Scientist: The target is a gamma carbonic anhydrase family protein: MLRSFEGSEPDVADTAHVDETAVVIGDVVLEADASVWPNATLRGDHGRIVVGEGANVQDNAVLHEDAELESSATVGHSAIAHDATVGERALVGMNAVVLDGARVGEGAVVAAGSVVTEGTEVPPSTLVAGSPAEPKGEVDDPRLEATADRYVELATRHEEGSERLDG

The starting minibinder is: SVTRIITYAQYMRFLMRVPGFDDYQYVIKFVSNDGGDDVDDDRYELTARNVDAGGDDYDETSRVLDYLLSN

Structure prediction before any mutation:
């Protein structure tokens, strides 16, 4: 469901996928091949939300304020990015929270259930975990965007092979 | 430390399960594929080491990895 707020309305690329149950409000940009999954909430009523090329916002996830996903970033099931940036190819695990002013660096991974506290900069290619999230290791993976690429393909399969059955 | 060669599916399972409160450090490295585009052909090297154990906890570390990588 797309809604305007005070004259701002979502700008959705032709190849972006938005589930009918997702809520997308106001100043939100969905770039090419971006995808937004069931019951996700993107509320662009205070600042601008950007979901970059090929990035995905999974089931029940929330983006609010100046949240930005760079190209091929993933925000996992029930995760929150609030006034934060998720870098290129980065992965925010299920039920994780990224708080105001934080940045998840390129190719970094936030483990499931972790809290990246306000203003924290997660270095590139770093695995962080916990509350507060702390470095737990390194990720040397030149194909890290493959998770996002699977969601781009899955979005196509939903557009072609899924239909609403209730009346 | 303990090192495993894992598939893409195991790698994703590890990322979803690694606990924030454990005493391990992890290194994940892409190792190979057969030149295909399918991520299911990808192989990764996952190394786990216990930061406090002094290197003599192989069996416990192996059990932790078995859990993190299981279906």
């Amino acid at each position: 469901m797309l809604r305007s707020f005070e004259g701002s309305e979502p700008d959705v690329a032709d190849t972006a996928h938005v589930d009918e149950t997702a809520v997308v409000i106001g100043d939100v940009v969905l770039e090419a091949d971006a995808s937004v999954w069931p019951n996700a909430t993107l509320r662009g009523d205070h600042g601008r939300i950007v979901v970059g090329e090929g990035a995905n916002v999974q089931d029940n996830a929330v983006l609010h304020e100046d949240a930005e996903l760079e190209s091929s970033a993933t925000v996992g099931h029930s995760a929150i990015a609030h006034d934060a940036t998720v870098g290129e190819r980065a992965l925010v695990g299920m039920n994780a929270v990224v708080l105001d002013g934080a940045r998840v660096g390129e190719g970094a991974v936030v483990a499931a259930g972790s809290v990246v506290t306000e203003g924290t900069e997660v270095p590139p290619s770093t695995l962080v975990a916990g509350s507060p999230a702390e470095p737990k290791g390194e990720v040397d993976d030149p194909r890290l965007e493959a998770t996002a690429d699977r969601y781009v393909e899955l979005a196509t399969r939903h557009e072609e092979g899924s239909e609403r059955l209730d009346g | 430390s303990v090192t495993r060669i894992i598939t893409y599916a195991q790698y994703m399972r590890f990322l979803m399960r690694v606990p924030g409160f454990d005493d391990y450090q992890y290194v994940i490295k892409f190792v190979s594929n057969d030149g295909g585009d399918d991520v299911d052909d990808d192989r990764y090297e996952l190394t786990a080491r216990n930061v406090d154990a002094g290197g003599d906890d192989y069996d416990e570390t192996s059990r932790v990895l078995d859990y993190l990588l299981s279906n």

Every structure and outcome here reflects a computed prediction, with nothing measured in a lab.

How does the binder fare with L15E, I28F, K29E and D37E?

Colleague: It ranks far below the starting design, which remains our reference, the best so far. Binder Leu15 originally rests against target Val109, and binder Lys29 against target Asp140. The candidate has no reliable placement. Putting glutamates beside a hydrophobic residue and an acid may hurt, but no replacement is isolated.

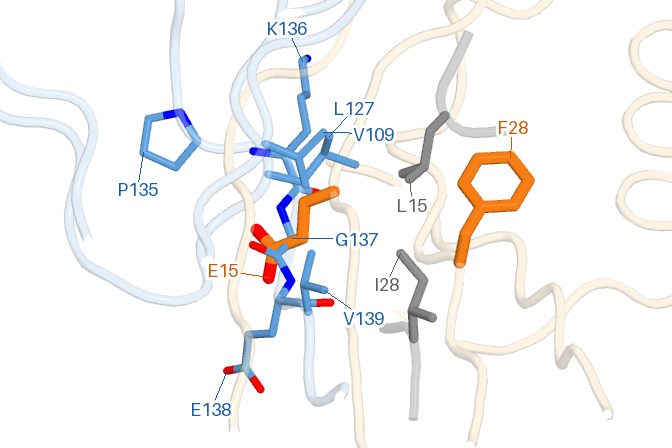
L15E and I28F overlaid on the reference pose near target Val109, Leu127 and Glu138, with old side chains gray, new ones orange and target residues blue. The close-ups each come from a single predicted structure, whose polar contacts are dashed; some don't hold up in repeat predictions, and the text doesn't count them.

Scientist: What about L15W with Y26L?

Colleague: Predicted binding is far weaker. In the reference, binder Tyr26 lies against target Leu127 and pairs its backbone with target Lys136 and Glu138. Removing its ring while enlarging binder Leu15 could spoil the fit, though the new pose is too uncertain to tell.

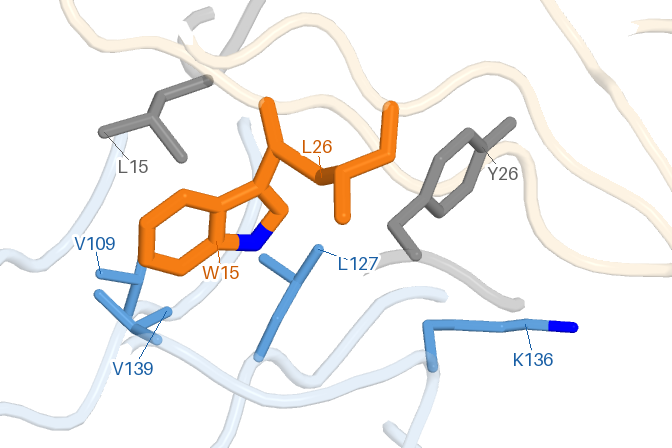
Y26L and L15W overlaid on the reference pose near target Val109 and Leu127.

Scientist: And K29H, F30D, V39E and Y44H?

Colleague: The calculation strongly disfavors them and finds no dependable pose. Binder Phe30, on the second strand, had covered target Asp141, Pro142 and Arg143. An aspartate there offers less surface and may be repelled by the nearby acids, although the other replacements could contribute.

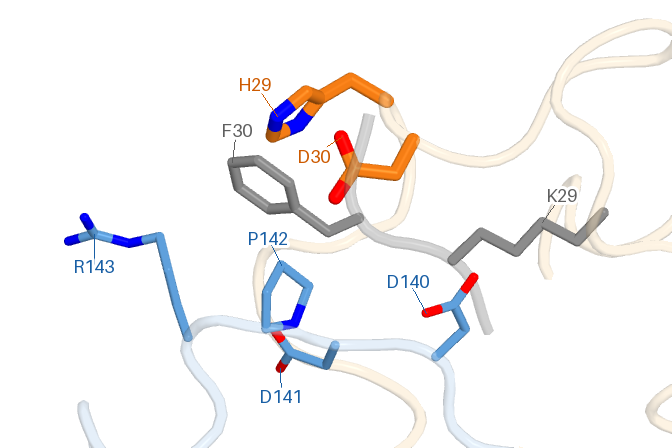
F30D and K29H overlaid on the reference pose beside target Asp140 through Arg143.

Scientist: What does F30W do alone?

Colleague: It ranks higher and becomes the reference. Binder Trp30 keeps the backbone hydrogen bond to target Asp140 and the packing against Asp141 through Arg143. The larger ring plausibly covers that stretch better, even though binder Tyr44 loses its contact with target Asp141.

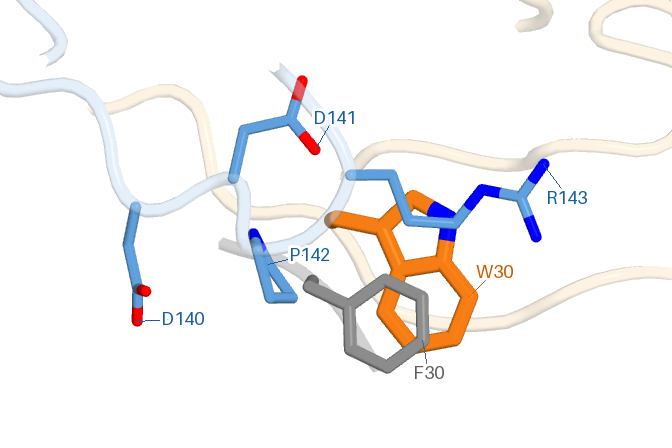
F30W beside target Asp140, Asp141, Pro142 and Arg143.

Scientist: How does Q25S compare?

Colleague: It scores below the reference. Binder Gln25, also on the second strand, hydrogen-bonds to the backbone of target Pro135 and leans on Lys136. Serine only grazes that lysine, probably because it is too short.

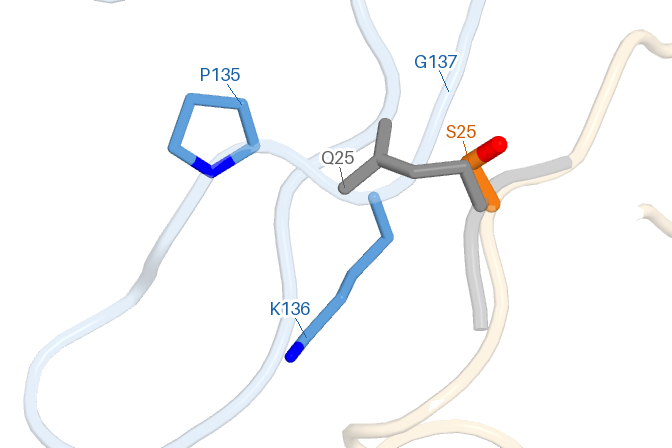
Q25S near target Pro135, Lys136 and Gly137.

Scientist: What happens with Y11K, L15M, M16T and Q25W?

Colleague: The modelled interface deteriorates sharply, leaving no trustworthy pose. In the reference, Leu15 and Met16 of the binder's first helix meet target Val109 and Ala112, respectively. Altering that hydrophobic face while removing the Gln25 side-chain hydrogen bond may loosen the binder's helix and strand together.

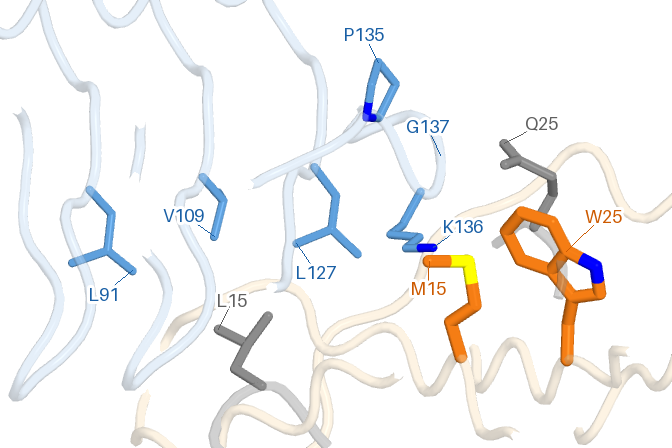
L15M and Q25W overlaid on the reference pose near target Val109, Pro135 and Lys136.

Scientist: And R4I, Q25E, W30F and D37G?

Colleague: That candidate ranks lower. Binder Gly37 gains a backbone hydrogen bond to target Arg143, but binder Glu25 lacks glutamine's bond to target Pro135. The favored tryptophan is also undone, so both losses may count. Binder position 4 has no lasting contact either way.

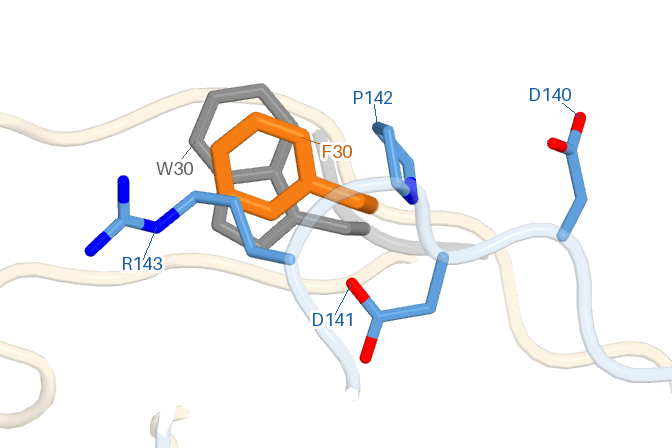
W30F beside target Asp140 through Arg143.

Scientist: What about F14Q with D37K?

Colleague: Predicted binding is much weaker, and the binder cannot be placed with confidence. Its helical Phe14 had rested on target Leu127, a nonpolar surface that glutamine probably suits poorly. This pair alone cannot separate that effect from the loop replacement.

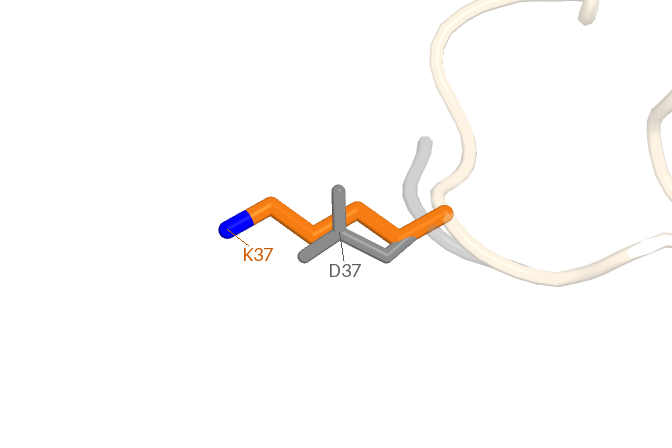
D37K overlaid on the reference pose, with no target residue close enough to draw.

Scientist: And G20E with D37K?

Colleague: This pair is favored, and both replacements enter the reference. Binder Asp37 only brushed target Arg143, whereas Lys37 hydrogen-bonds to it through the backbone. Binder Glu20 makes no stable contact, but might steady the helix better than glycine. Neither earns sole credit, though F14Q now looks the likelier cause of the previous drop.

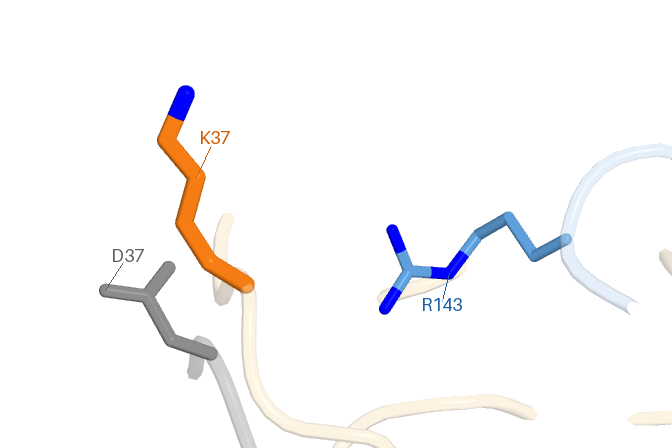
D37K near target Arg143.

Scientist: How do L15M and Q25M fare?

Colleague: They score below the reference. Binder Met15 keeps leucine's contacts and adds target Leu91. Binder Met25 still lies along target Lys136 but cannot donate the hydrogen bond to Pro135. That loss may outweigh the added packing, or methionine may fit position 15 less well.

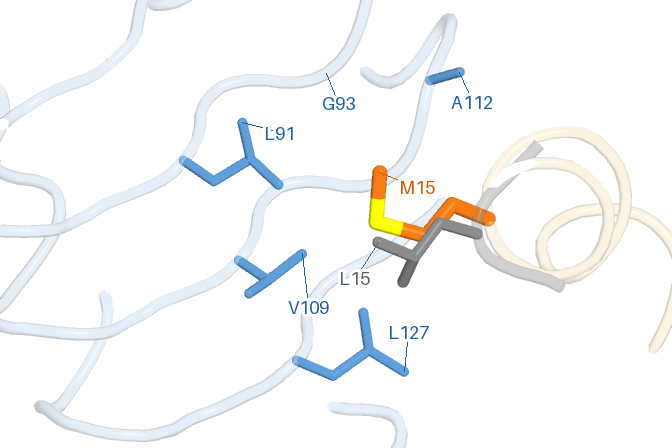
L15M among target Leu91, Val109, Ala112 and Leu127.

Scientist: What does Q25S do on this reference?

Colleague: It ranks lower again. The bond to target Pro135 disappears and contact with Lys136 dwindles, supporting the idea that glutamine's reach matters in this arrangement.

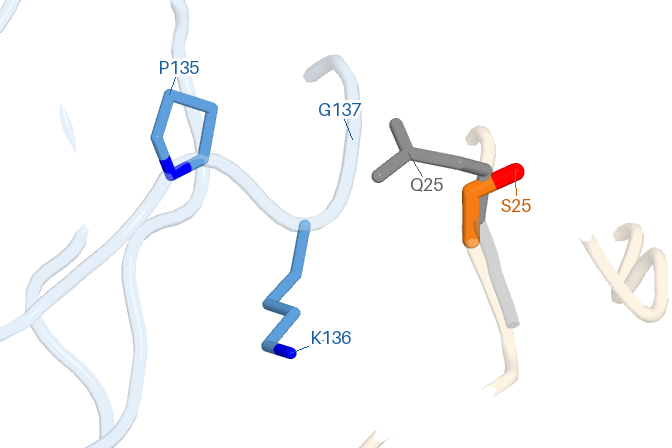
Q25S beside target Pro135, Lys136 and Gly137.

Scientist: What about P19S, Q25S, A53N and Y58V?

Colleague: Predicted binding is stronger, and all four carry forward into the reference. Binder Pro19 touched target Ala111, while Ser19 meets target Ala129. Binder Leu15 now reaches target Ala111, the backbone of binder Phe21 bonds to target Lys136, and binder Val27 settles against target Glu138. In exchange, binder Tyr8 loses its bond to target Thr147, and binder Trp30 leaves target Asp140 and Asp141, now lying against Leu144 and Glu145.

Binder Ser25 still makes only glancing contact, and positions 53 and 58 make none that persists. Removing a helical proline may let the interface resettle and offset Q25S, but that is an inference.

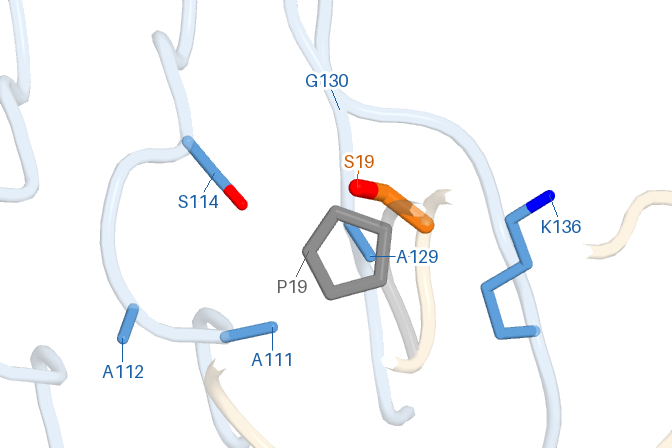
P19S near target Ala111, Ala112 and Ala129.

Scientist: And D23N with L69V?

Colleague: The ranking is essentially unchanged, so the reference stays. Neither binder position holds onto the target before or after. The bond from binder Phe21 to target Lys136 disappears without evident cost.

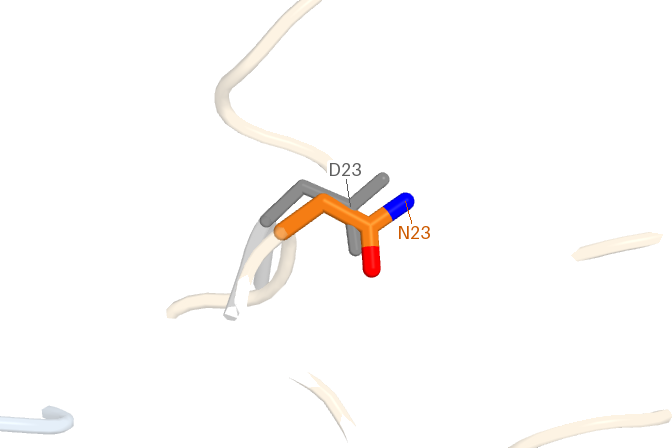
D23N, with no target residue close enough to draw.

Scientist: How about Y26Q, K29Y, W30T and K37W?

Colleague: The candidate ranks far lower, with no reliable pose. It removes the rings of binder Tyr26, which lay on target Leu127 and Lys136, and binder Trp30, which lay on target Leu144 and Glu145. The strand probably needs side-chain packing as well as backbone pairing, though the other replacements may share the blame.

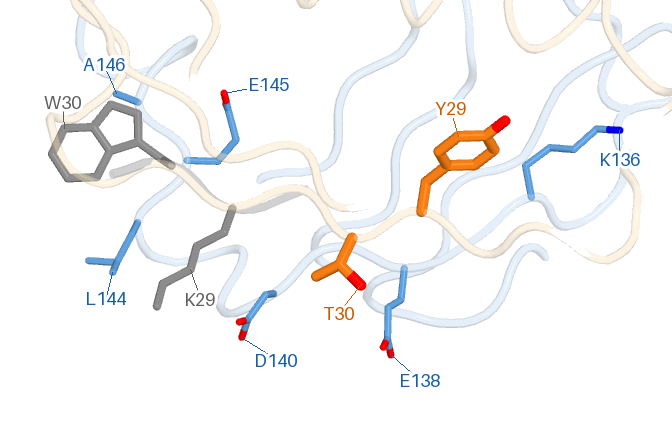
W30T and K29Y overlaid on the reference pose near target Asp140, Leu144 and Glu145.

Scientist: What comes of F14V, N33Q, K37F and Y44N?

Colleague: They are heavily disfavored, and the new contacts cannot be read with confidence. Binder Phe14 had covered target Leu127 and binder Asn33 had met target Arg150, while the other two positions made marginal contact. Valine may be too small to stand in for the ring, but Phe14 is again not replaced alone.

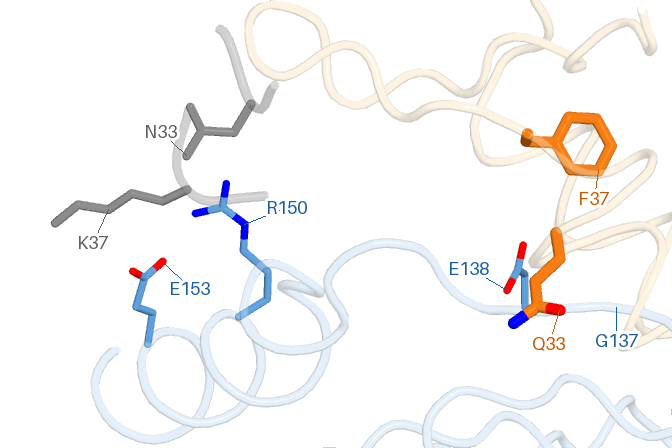
K37F and N33Q overlaid on the reference pose near target Arg150 and Glu153.

Scientist: And D23N with D59E?

Colleague: The modelled interface deteriorates. Binder Trp30 moves from target Leu144 back to Asp140, Asp141 and Arg143. Binder Phe21 and Gly36 lose their backbone bonds to target Lys136 and Arg150, respectively. Neither replaced residue steadily touches the target, so direct contacts don't explain the shift.

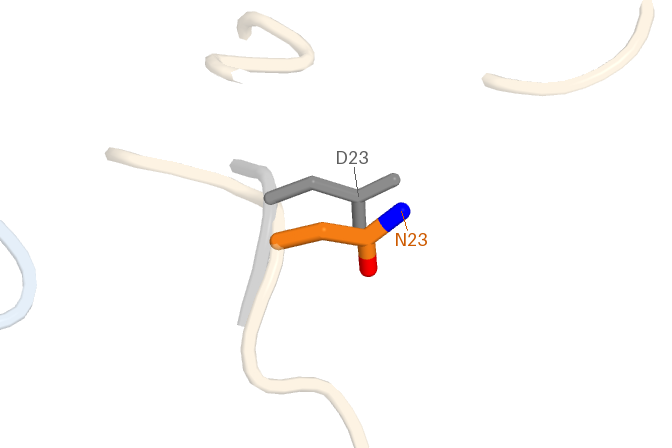
D23N, without any target residue in drawing range.

Scientist: What about M12I with S19R?

Colleague: Predicted binding is weaker. Binder Arg19 adds a hydrogen bond to the backbone of target Ala112 and contact with Gly113, while binder position 12 loses its faint touch on target Met94. Elsewhere, binder Leu15, Phe21 and Val27 give up their recently gained contacts, and Trp30 regains its older ones. Arginine's bulk may push the binder toward its earlier arrangement.

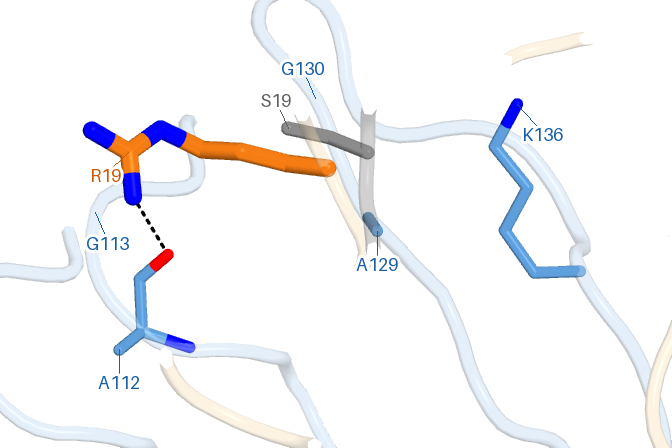
S19R near target Ala112, Gly113 and Ala129.

Scientist: And S62Q with L69V?

Colleague: They score about level with the reference and are not kept. Both sit in the binder's second helix, with no sustained target contact before or after.

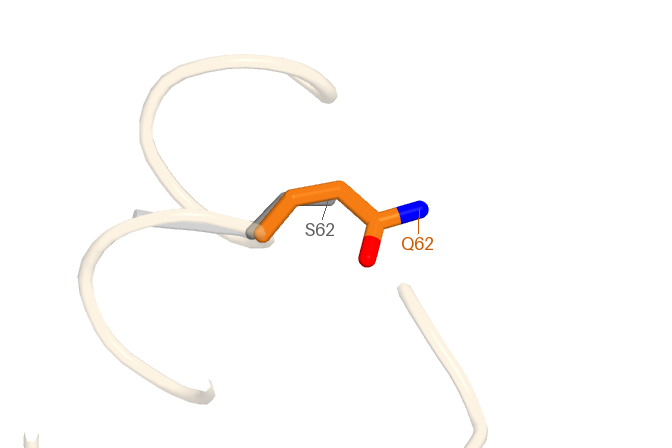
S62Q, with no target residue near enough to show.

Scientist: Which design is best overall?

Colleague: The one carrying P19S, G20E, Q25S, F30W, D37K, A53N and Y58V ranks far above the start and has a confidently predicted interface: SVTRIITYAQYMRFLMRVSEFDDYSYVIKWVSNDGGKDVDDDRYELTARNVDNGGDDVDETSRVLDYLLSN

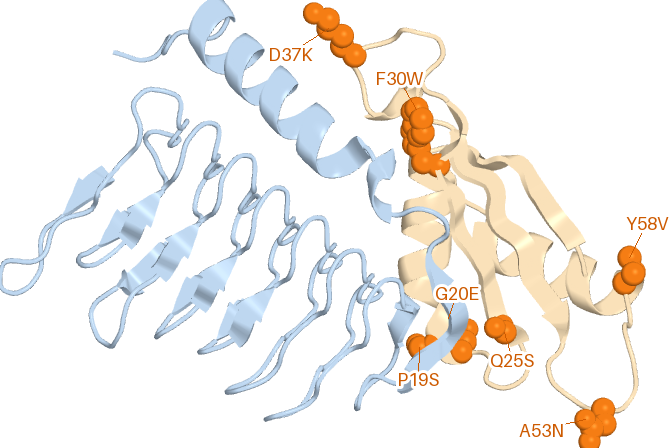
The whole final complex, with the target pale blue, the binder pale orange and side chains that differ from the start as orange spheres.

Scientist: What does this target want from a binder?

Colleague: The predictions favor a hydrophobic helix face beside a paired strand. On the helix, binder Phe14, Leu15 and Met16 cover target Leu127, Val109, Ala111 and Ala112, and the small binder Ser19 meets target Ala129.

On the strand, binder Tyr26 and Ile28 pair with the target backbone at Lys136, Glu138 and Asp140. Aromatic side chains appear to suit binder positions 26 and 30, and tryptophan over phenylalanine at 30 is the only gain traced to a single replacement. Around this core, binder Asp22, Asp38 and Asp42 form modelled salt bridges with target Lys136, Arg157 and Arg150, respectively, though no candidate varies them.

The calculation disfavors combinations that strip the rings from binder positions 14, 26 or 30, put charge or great bulk at 15, or place arginine at 19. Shortening binder Gln25 alone is also disfavored, yet the best design carries serine there, so each replacement has to be judged alongside those that accompany it.